# Mutating a minibinder against a SUKH-3 domain protein

The target is a SUKH-3 domain-containing protein from Streptomyces boninensis. All structures and outcomes here are computed, and none has been measured.

Target sequence: MQKSGPGQRWSAETERRLREMGWYPGRSVPTAEWQRALQEHDEFEINPAAQHFLEEFGGLSVTLVLTDSIKPIRSEVSIDPTLAQWDQEIFDTLSRQAGAALYPLGMIYNRNSYLGMTPTGSVYEGMDEAHLLAETGDQALEKILDRNP

Starting 69-residue minibinder: MEDEEELKEEYKEFRDLQRRVRREYLALLAKLGIDPNSPDARQILYDLGEISRRVRDYPRYRRRRRRRR

Predicted complex (target, then binder):
Amino acid sequence: MQKSGPGQRWSAETERRLREMGWYPGRSVPTAEWQRALQEHDEFEINPAAQHFLEEFGGLSVTLVLTDSIKPIRSEVSIDPTLAQWDQEIFDTLSRQAGAALYPLGMIYNRNSYLGMTPTGSVYEGMDEAHLLAETGDQALEKILDRNP
Amino acid sequence: MEDEEELKEEYKEFRDLQRRVRREYLALLAKLGIDPNSPDARQILYDLGEISRRVRDYPRYRRRRRRRR
């Protein structure tokens, strides 16, 4: 059974993938270098929700292999805010559409969509149009890492 | 102004070209009634991401190569 049990943050499948990526309960990594990189040529300002999310999940990546086709499809998921370096204009547009300043979290769909987090912790995805992915980082990870992207 | 600013502008031109190709492909799929998440349609879209990777990664690569000894 792949469903979340009482008191669990994710389905068993999603947690398994997170652990394979290097996540563990209590993980906390520094975020300062990513913040410096995004302020060298851009003007991103981190918010507390994004700070907490990146402390736990930042630096993790995985390439999902989608096998529902004749040829396997590789779909990279990368939680790395520096993927938005030099892309301030894209985030300005996505933030306007979302109605809140998005902080970069990384990219999904094999570099076809940015991820951004609002100050309330909602997660949006998009390249040209912002789409609400989930109301929380945990829910976003469930949707991204479930085997049906 | 630095040579890096010119490279940044060239990066943005390539990025925006890739985004335009992606937008036009998705628009064509919609006109043809093809689900963008269908296996073949998704493969082409994901290949575009892979082909663009080296250029799109340049800002991070350049920053890492600026390390001091």

The binder lays two helices across a surface made largely of loops. On the first, Tyr11, Arg15 and Arg19 face target Trp86, Asp87, Glu89, Ile90 and Asp128. The second runs from target Asp68 and Ile73, past Asn110, to Glu40. Each trial mutates the incumbent, the best binder design so far.

## Trial 1: Glu4Lys and Arg19Glu

Glu4 touches target His41 and Trp86, while Arg19 rests on target Ile90 and Met127 and pairs with Asp128. The variant is a far poorer predicted binder. No reliable pose emerges; repulsion between Glu19 and target Asp128 may contribute.

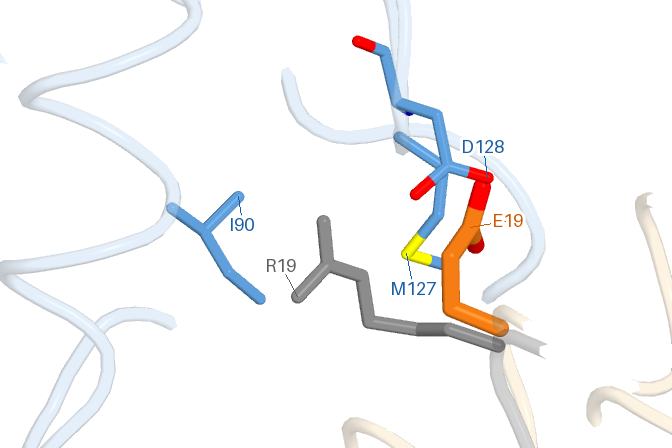
Arg19Glu overlaid on the incumbent's pose, with the old side chain gray, the new one orange, and target Ile90, Met127 and Asp128 blue. Each close-up shows one of several predicted models, with close polar atoms joined by dashes; the description keeps to bonds found in a majority of the models.

## Trial 2: Lys12Met and Glu50Tyr

Lys12 forms a salt bridge with target Glu89, and Glu50 grazes target Asn110. The pair is computed to be strongly unfavorable. The binder cannot be placed confidently, perhaps because tyrosine crowds the interface.

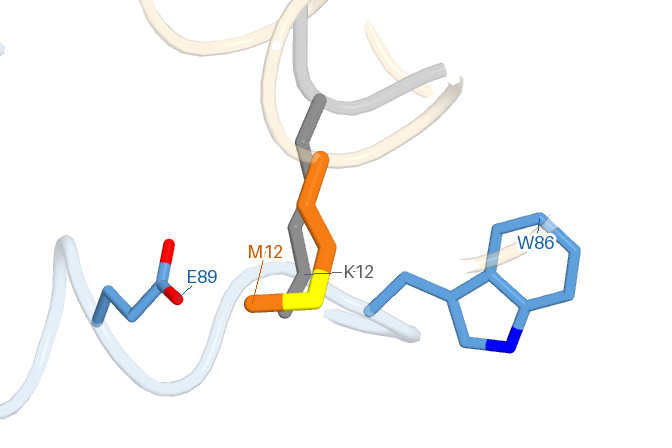
Lys12Met overlaid on the incumbent's pose, with target Trp86 and Glu89.

## Trial 3: Leu7Gln and Arg42Lys

Leu7 brushes target Trp86; Arg42 lies against target Leu66 and Ile73 and pairs with Asp68. Predicted binding is essentially unchanged, so the incumbent stays. Gln7 packs against target Trp86, Lys42 makes no lasting contact, and Lys12 loses its salt bridge. Both lost bridges appear dispensable or compensated.

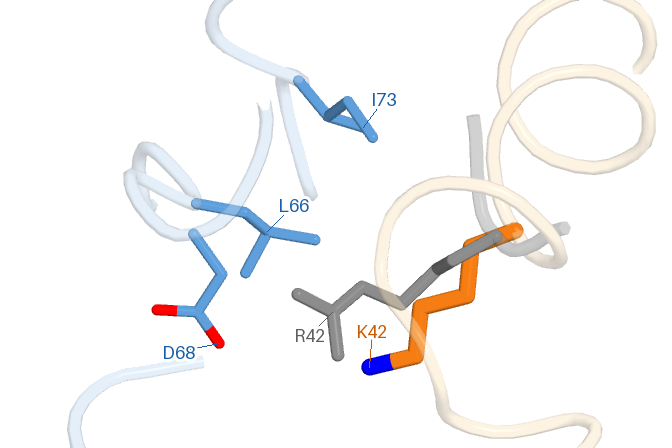
Arg42Lys with target Leu66, Asp68 and Ile73.

## Trial 4: Arg19Asn and Glu50Tyr

Arg19 bridges to target Asp128, and Glu50 just reaches target Asn110. A much poorer predicted binder results, without a dependable pose. Short, neutral asparagine cannot form that salt bridge, though the tyrosine could equally be responsible.

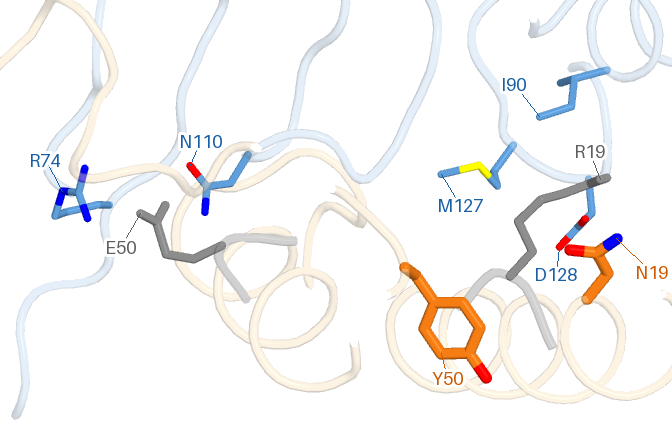
Arg19Asn and Glu50Tyr overlaid on the incumbent's pose, with target Ile90, Asn110 and Asp128.

## Trial 5: Tyr11Leu and Arg19Lys

Tyr11 leans on target Trp86 and hydrogen-bonds to Asp87; Arg19 spans target Ile90, Met127 and Asp128. This combination is computed to be highly unfavorable, and its pose is uncertain. Lysine keeps the charge, suggesting that the tyrosine, arginine's particular shape, or both matter.

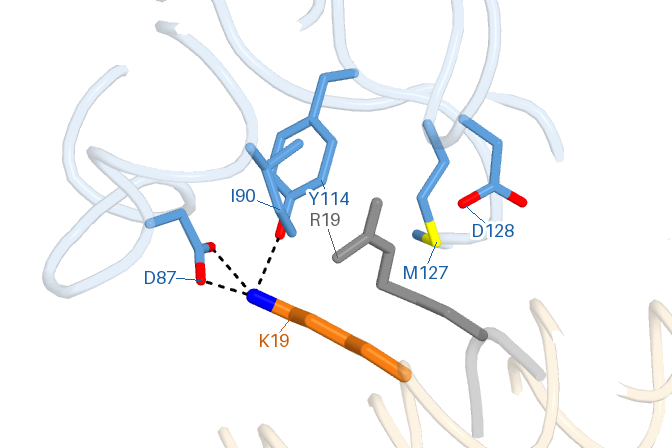
Arg19Lys with target Ile90, Met127 and Asp128.

## Trial 6: Arg15Asn and Tyr58Trp

Arg15 bridges target Asp87 and Glu89 and bonds to the backbone of target Trp86, a residue Tyr58 also touches. The variant is a poorer predicted binder. Asn15 hydrogen-bonds to target Asp87 and Tyr114, while Trp58 disengages. Neutral hydrogen bonds probably replace the salt bridges only partly.

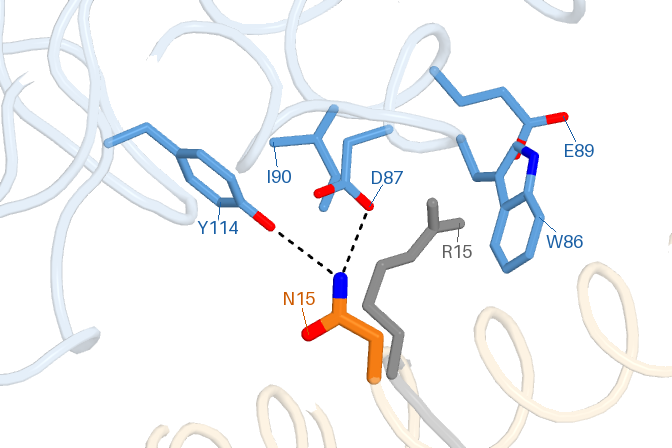
Arg15Asn with target Trp86, Asp87, Glu89 and Tyr114.

## Trial 7: Lys8Arg and Arg63Tyr

Lys8 meets target Trp86 and the His41 backbone. Arg63 pairs with target Glu33 and Glu40 but sits near Arg36. The change is computed to be favorable, and both mutations enter the incumbent.

Arg8 hydrogen-bonds to target His41 and lies against both it and Trp86. Tyr63 bonds to target Glu33 and rests on Ala37 and Glu40. Arginine's flat tip suits aromatic neighbors and tyrosine removes a like-charge encounter, so either may help.

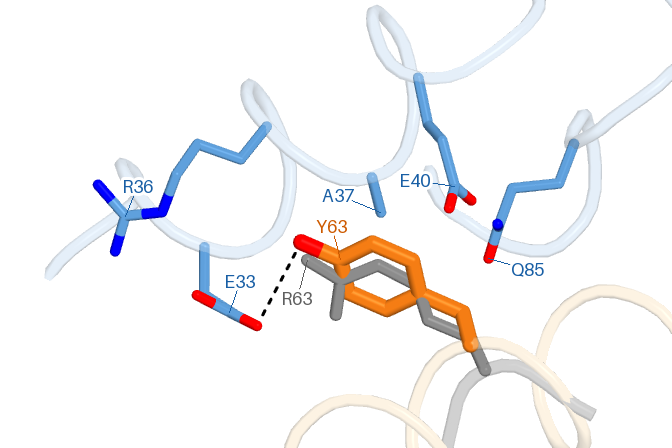
Arg63Tyr with target Glu33, Arg36, Ala37 and Glu40.

## Trial 8: Arg15Met and Arg66Ala

Arg15 pairs with target Asp87 and Glu89, and Arg66 with target Glu40. Replacing both gives a far poorer predicted binder. Met15 only skims target Asp87 and Tyr114, and Ala66 has no stable partner. The acidic patch likely needs hydrogen-bond donors, which methionine's side chain lacks.

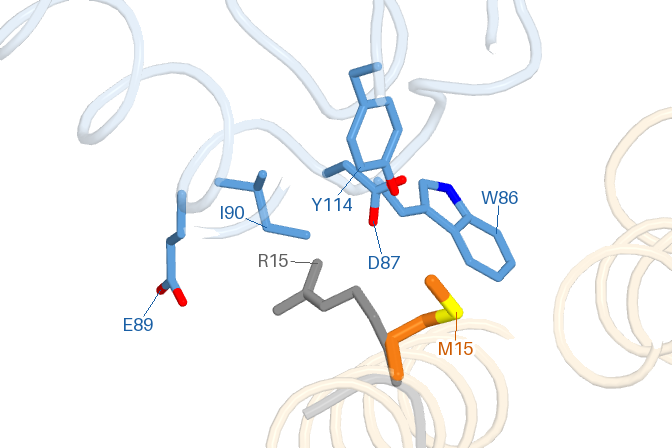
Arg15Met with target Asp87, Glu89 and Tyr114.

## Trial 9: Leu48Ile and Glu50Asp

Leu48 has no persistent target contact, and Glu50 lightly touches target Asn110. The pair is computed to be roughly neutral and is not kept. Ile48 stays unengaged, while Asp50 hydrogen-bonds to target Asn110. That bond may merely replace one to water.

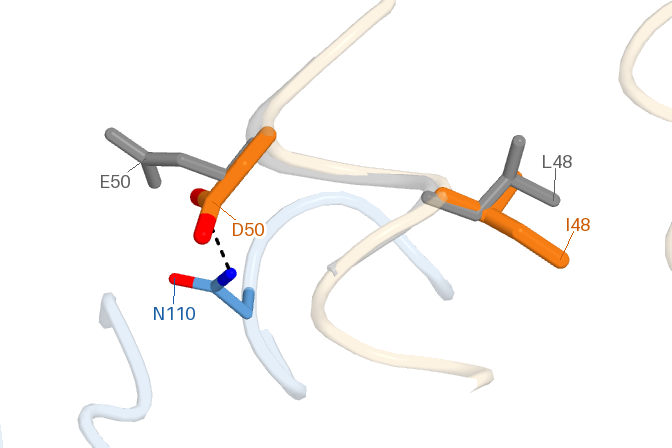
Glu50Asp and Leu48Ile with target Asn110.

## Trial 10: Arg19Ile and Arg56Ala

Arg19 pairs with target Asp128; Arg56 pairs with target Asp87 and bonds to Tyr114. The outcome is a poorer predicted binder with a shifted pose. Ile19 retains only target Met127, and Ala56 loses contact. Isoleucine seems to preserve some nonpolar packing, but two salt bridges are gone.

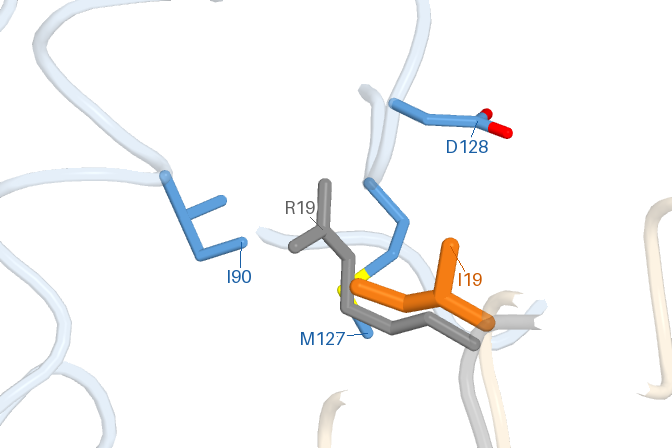
Arg19Ile with target Ile90, Met127 and Asp128.

## Trial 11: Glu4Arg and Tyr63Val

Glu4 now sits near the like-charged target Glu40, and Tyr63 bonds to target Glu33. Together the mutations are computed to be unfavorable. Val63 moves to target Gln85. Arg4 settles on target His41 and Trp86 as binder Arg8 loses hold of that histidine, so the arginines may compete.

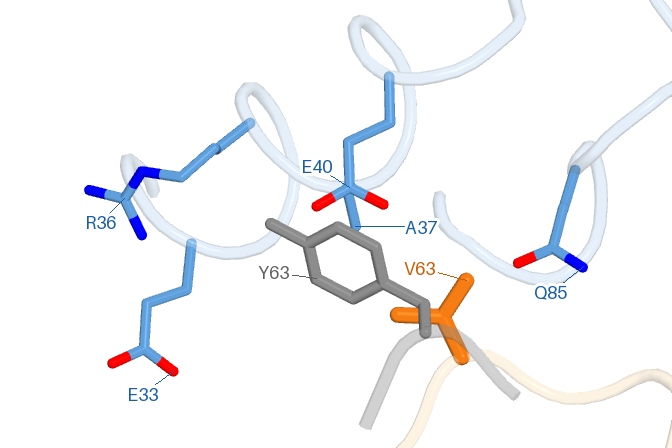
Tyr63Val with target Glu33, Glu40 and Gln85.

## Trial 12: Gln18His and Tyr46Leu

Gln18 has no regular partner. Tyr46 nestles among target Ile73, Ser75, Tyr109 and Asn110. This variant is a better predicted binder and becomes the incumbent.

His18 packs against and hydrogen-bonds to target Asn112, replacing a bond from binder Arg22. Leu46 keeps all the tyrosine's partners, and Arg60 gains bonds to the target backbone. The benefit could come from the histidine, a neater fit of leucine, or both.

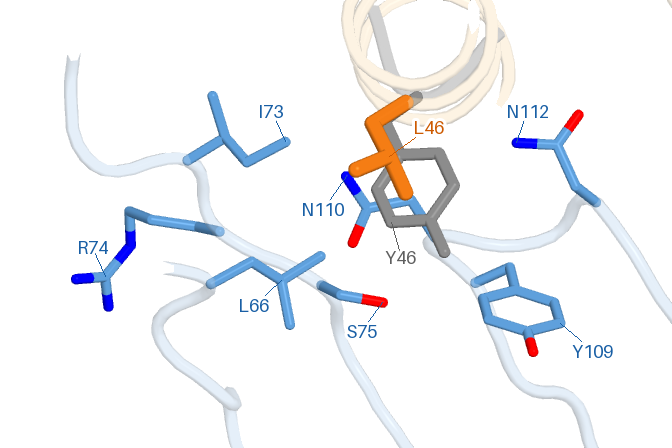
Tyr46Leu with target Ile73, Ser75, Tyr109 and Asn110.

## Trial 13: Arg42Glu and Glu50Pro

Arg42 contacts target Leu66 and Asp68, while Glu50 grazes target Asn110. The pair is computed to be very unfavorable. Glu42 scarcely reaches the target, Pro50 is unengaged, and Leu46 loses target Ile73 and Ser75. Since losing Arg42's bridge is tolerated in trial 3, charge repulsion or helix distortion by proline is the likelier cause.

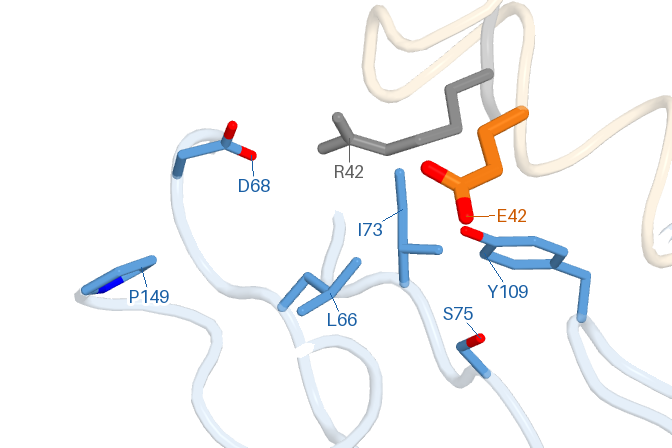
Arg42Glu with target Leu66, Asp68 and Tyr109.

## Trial 14: Gly49Gln and Arg60Met

Gly49 skirts target Asn110, Arg111 and Asn112; Arg60 bonds to the backbone of target Leu83 and Gln85. A poorer predicted binder follows. Gln49 meets target Tyr109 and Asn112, possibly displacing binder His18, which loses contact. Met60 still rests on target Gln85 and Trp86 but cannot donate those hydrogen bonds.

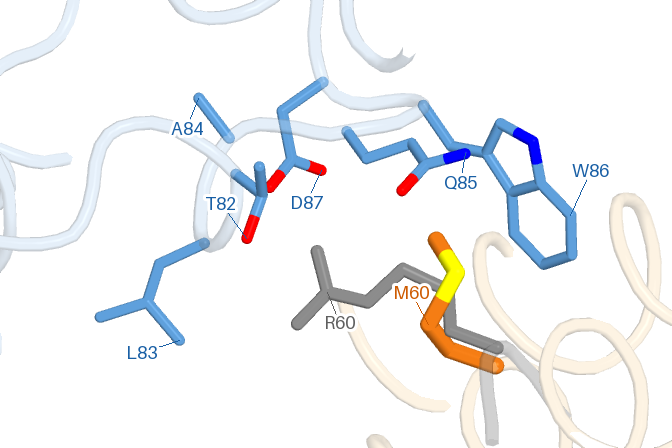
Arg60Met with target Leu83, Gln85 and Trp86.

## Trial 15: Arg56His and Tyr63Phe

Arg56 holds target Asp87 and Tyr114; Tyr63 now bonds to target Glu40 and leans on Trp86. These mutations are computed to be unfavorable. His56 only brushes target Tyr114, and Phe63 keeps the packing without the bond. Histidine's shorter reach and the missing hydroxyl are both plausible costs.

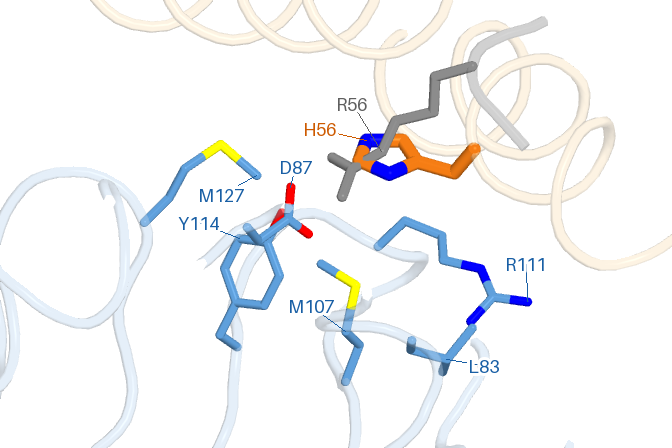
Arg56His with target Asp87 and Tyr114.

## Trial 16: Tyr11Lys and Arg67Tyr

Tyr11 engages target Trp86 and Asp87, and Arg67 pairs with target Glu40. The variant is a much poorer predicted binder. Lys11 keeps only target Trp86, Tyr67 disengages, and Arg15 loses its bridge to target Glu89. Tyr11 may therefore help position Arg15, one helical turn away.

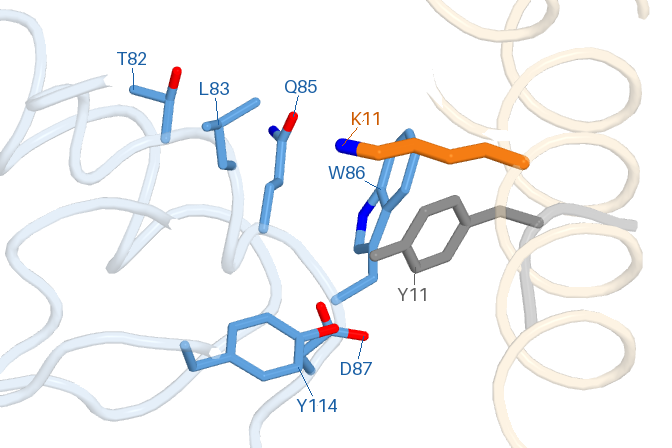
Tyr11Lys with target Gln85, Trp86 and Asp87.

## Trial 17: Arg15Ile and Arg19Asp

Between them, these arginines cover target Asp87, Glu89, Ile90 and Asp128. Their replacement is computed to be severely unfavorable. No trustworthy pose remains, plausibly because an acidic surface now faces a negative charge in place of two positive ones.

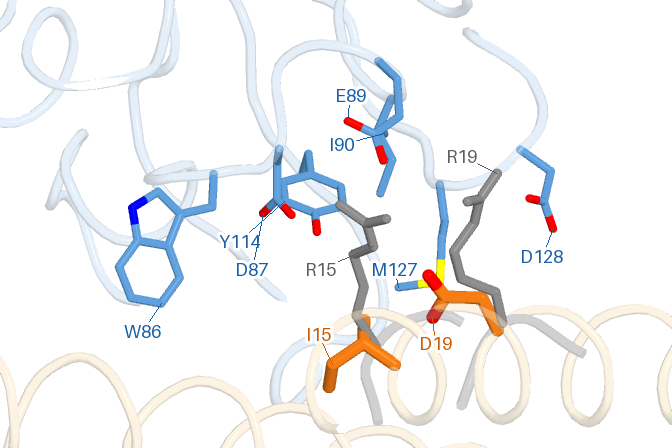
Arg15Ile and Arg19Asp overlaid on the incumbent's pose, with target Asp87, Glu89, Ile90 and Asp128.

## Trial 18: Tyr11Leu and Leu45Phe

Tyr11 contacts target Trp86 and Asp87, while Leu45's backbone bonds to target Asn112. The result is a far poorer predicted binder. Phe45 keeps that bond and adds packing, but Leu11 loses contact, and Arg56 and Arg60 each lose a hydrogen bond. Removing the tyrosine is the more likely cause.

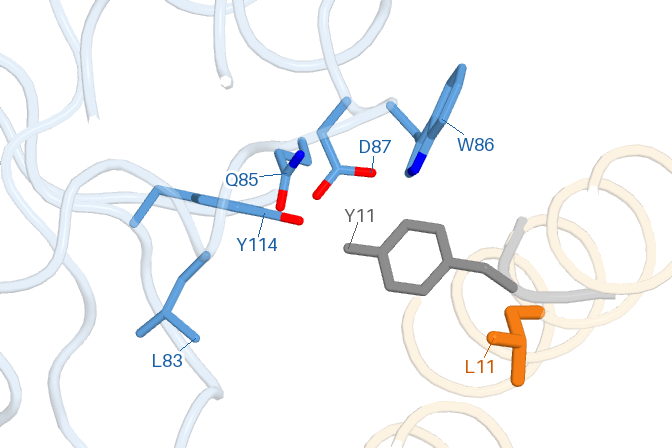
Tyr11Leu with target Trp86, Asp87 and Tyr114.

## The resulting design

The best design comes from trial 12 and carries Lys8Arg, Gln18His, Tyr46Leu and Arg63Tyr. It is a far better predicted binder than the start, with a confidently modelled interface.

Final sequence: MEDEEELREEYKEFRDLHRRVRREYLALLAKLGIDPNSPDARQILLDLGEISRRVRDYPRYRYRRRRRR

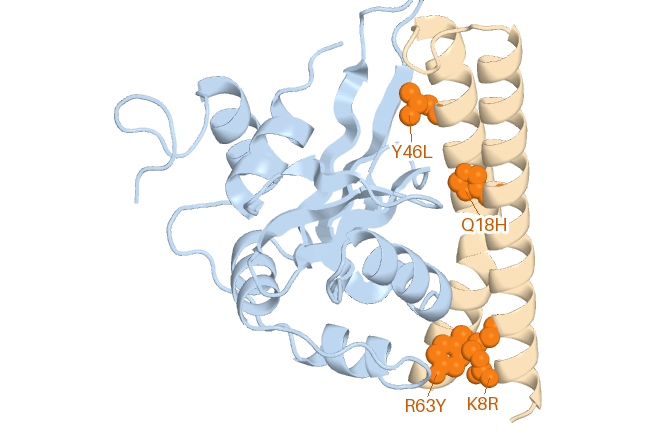
The final complex, with the target pale blue, the binder pale orange and the mutated side chains as orange spheres.

## What this target wants

Mutations come in pairs throughout, so each position's role is an inference. The predictions favor hydrogen-bond donors around the target's acidic patch: an aromatic Tyr11 at target Trp86 and Asp87, and long, positive arginines at binder positions 15, 19 and 56 for target Asp87, Glu89 and Asp128. Binder Arg60 adds bonds to the target backbone.

Around that core, they favor Arg8 against target His41 together with Tyr63 near target Glu40, and His18 at target Asn112 together with a nonpolar Leu46 beside target Ile73.

They disfavor variants that replace Tyr11 or the core arginines, put acids opposite target Asp68 or Asp128, enlarge binder Gly49 to glutamine, or place tyrosine or proline at binder position 50.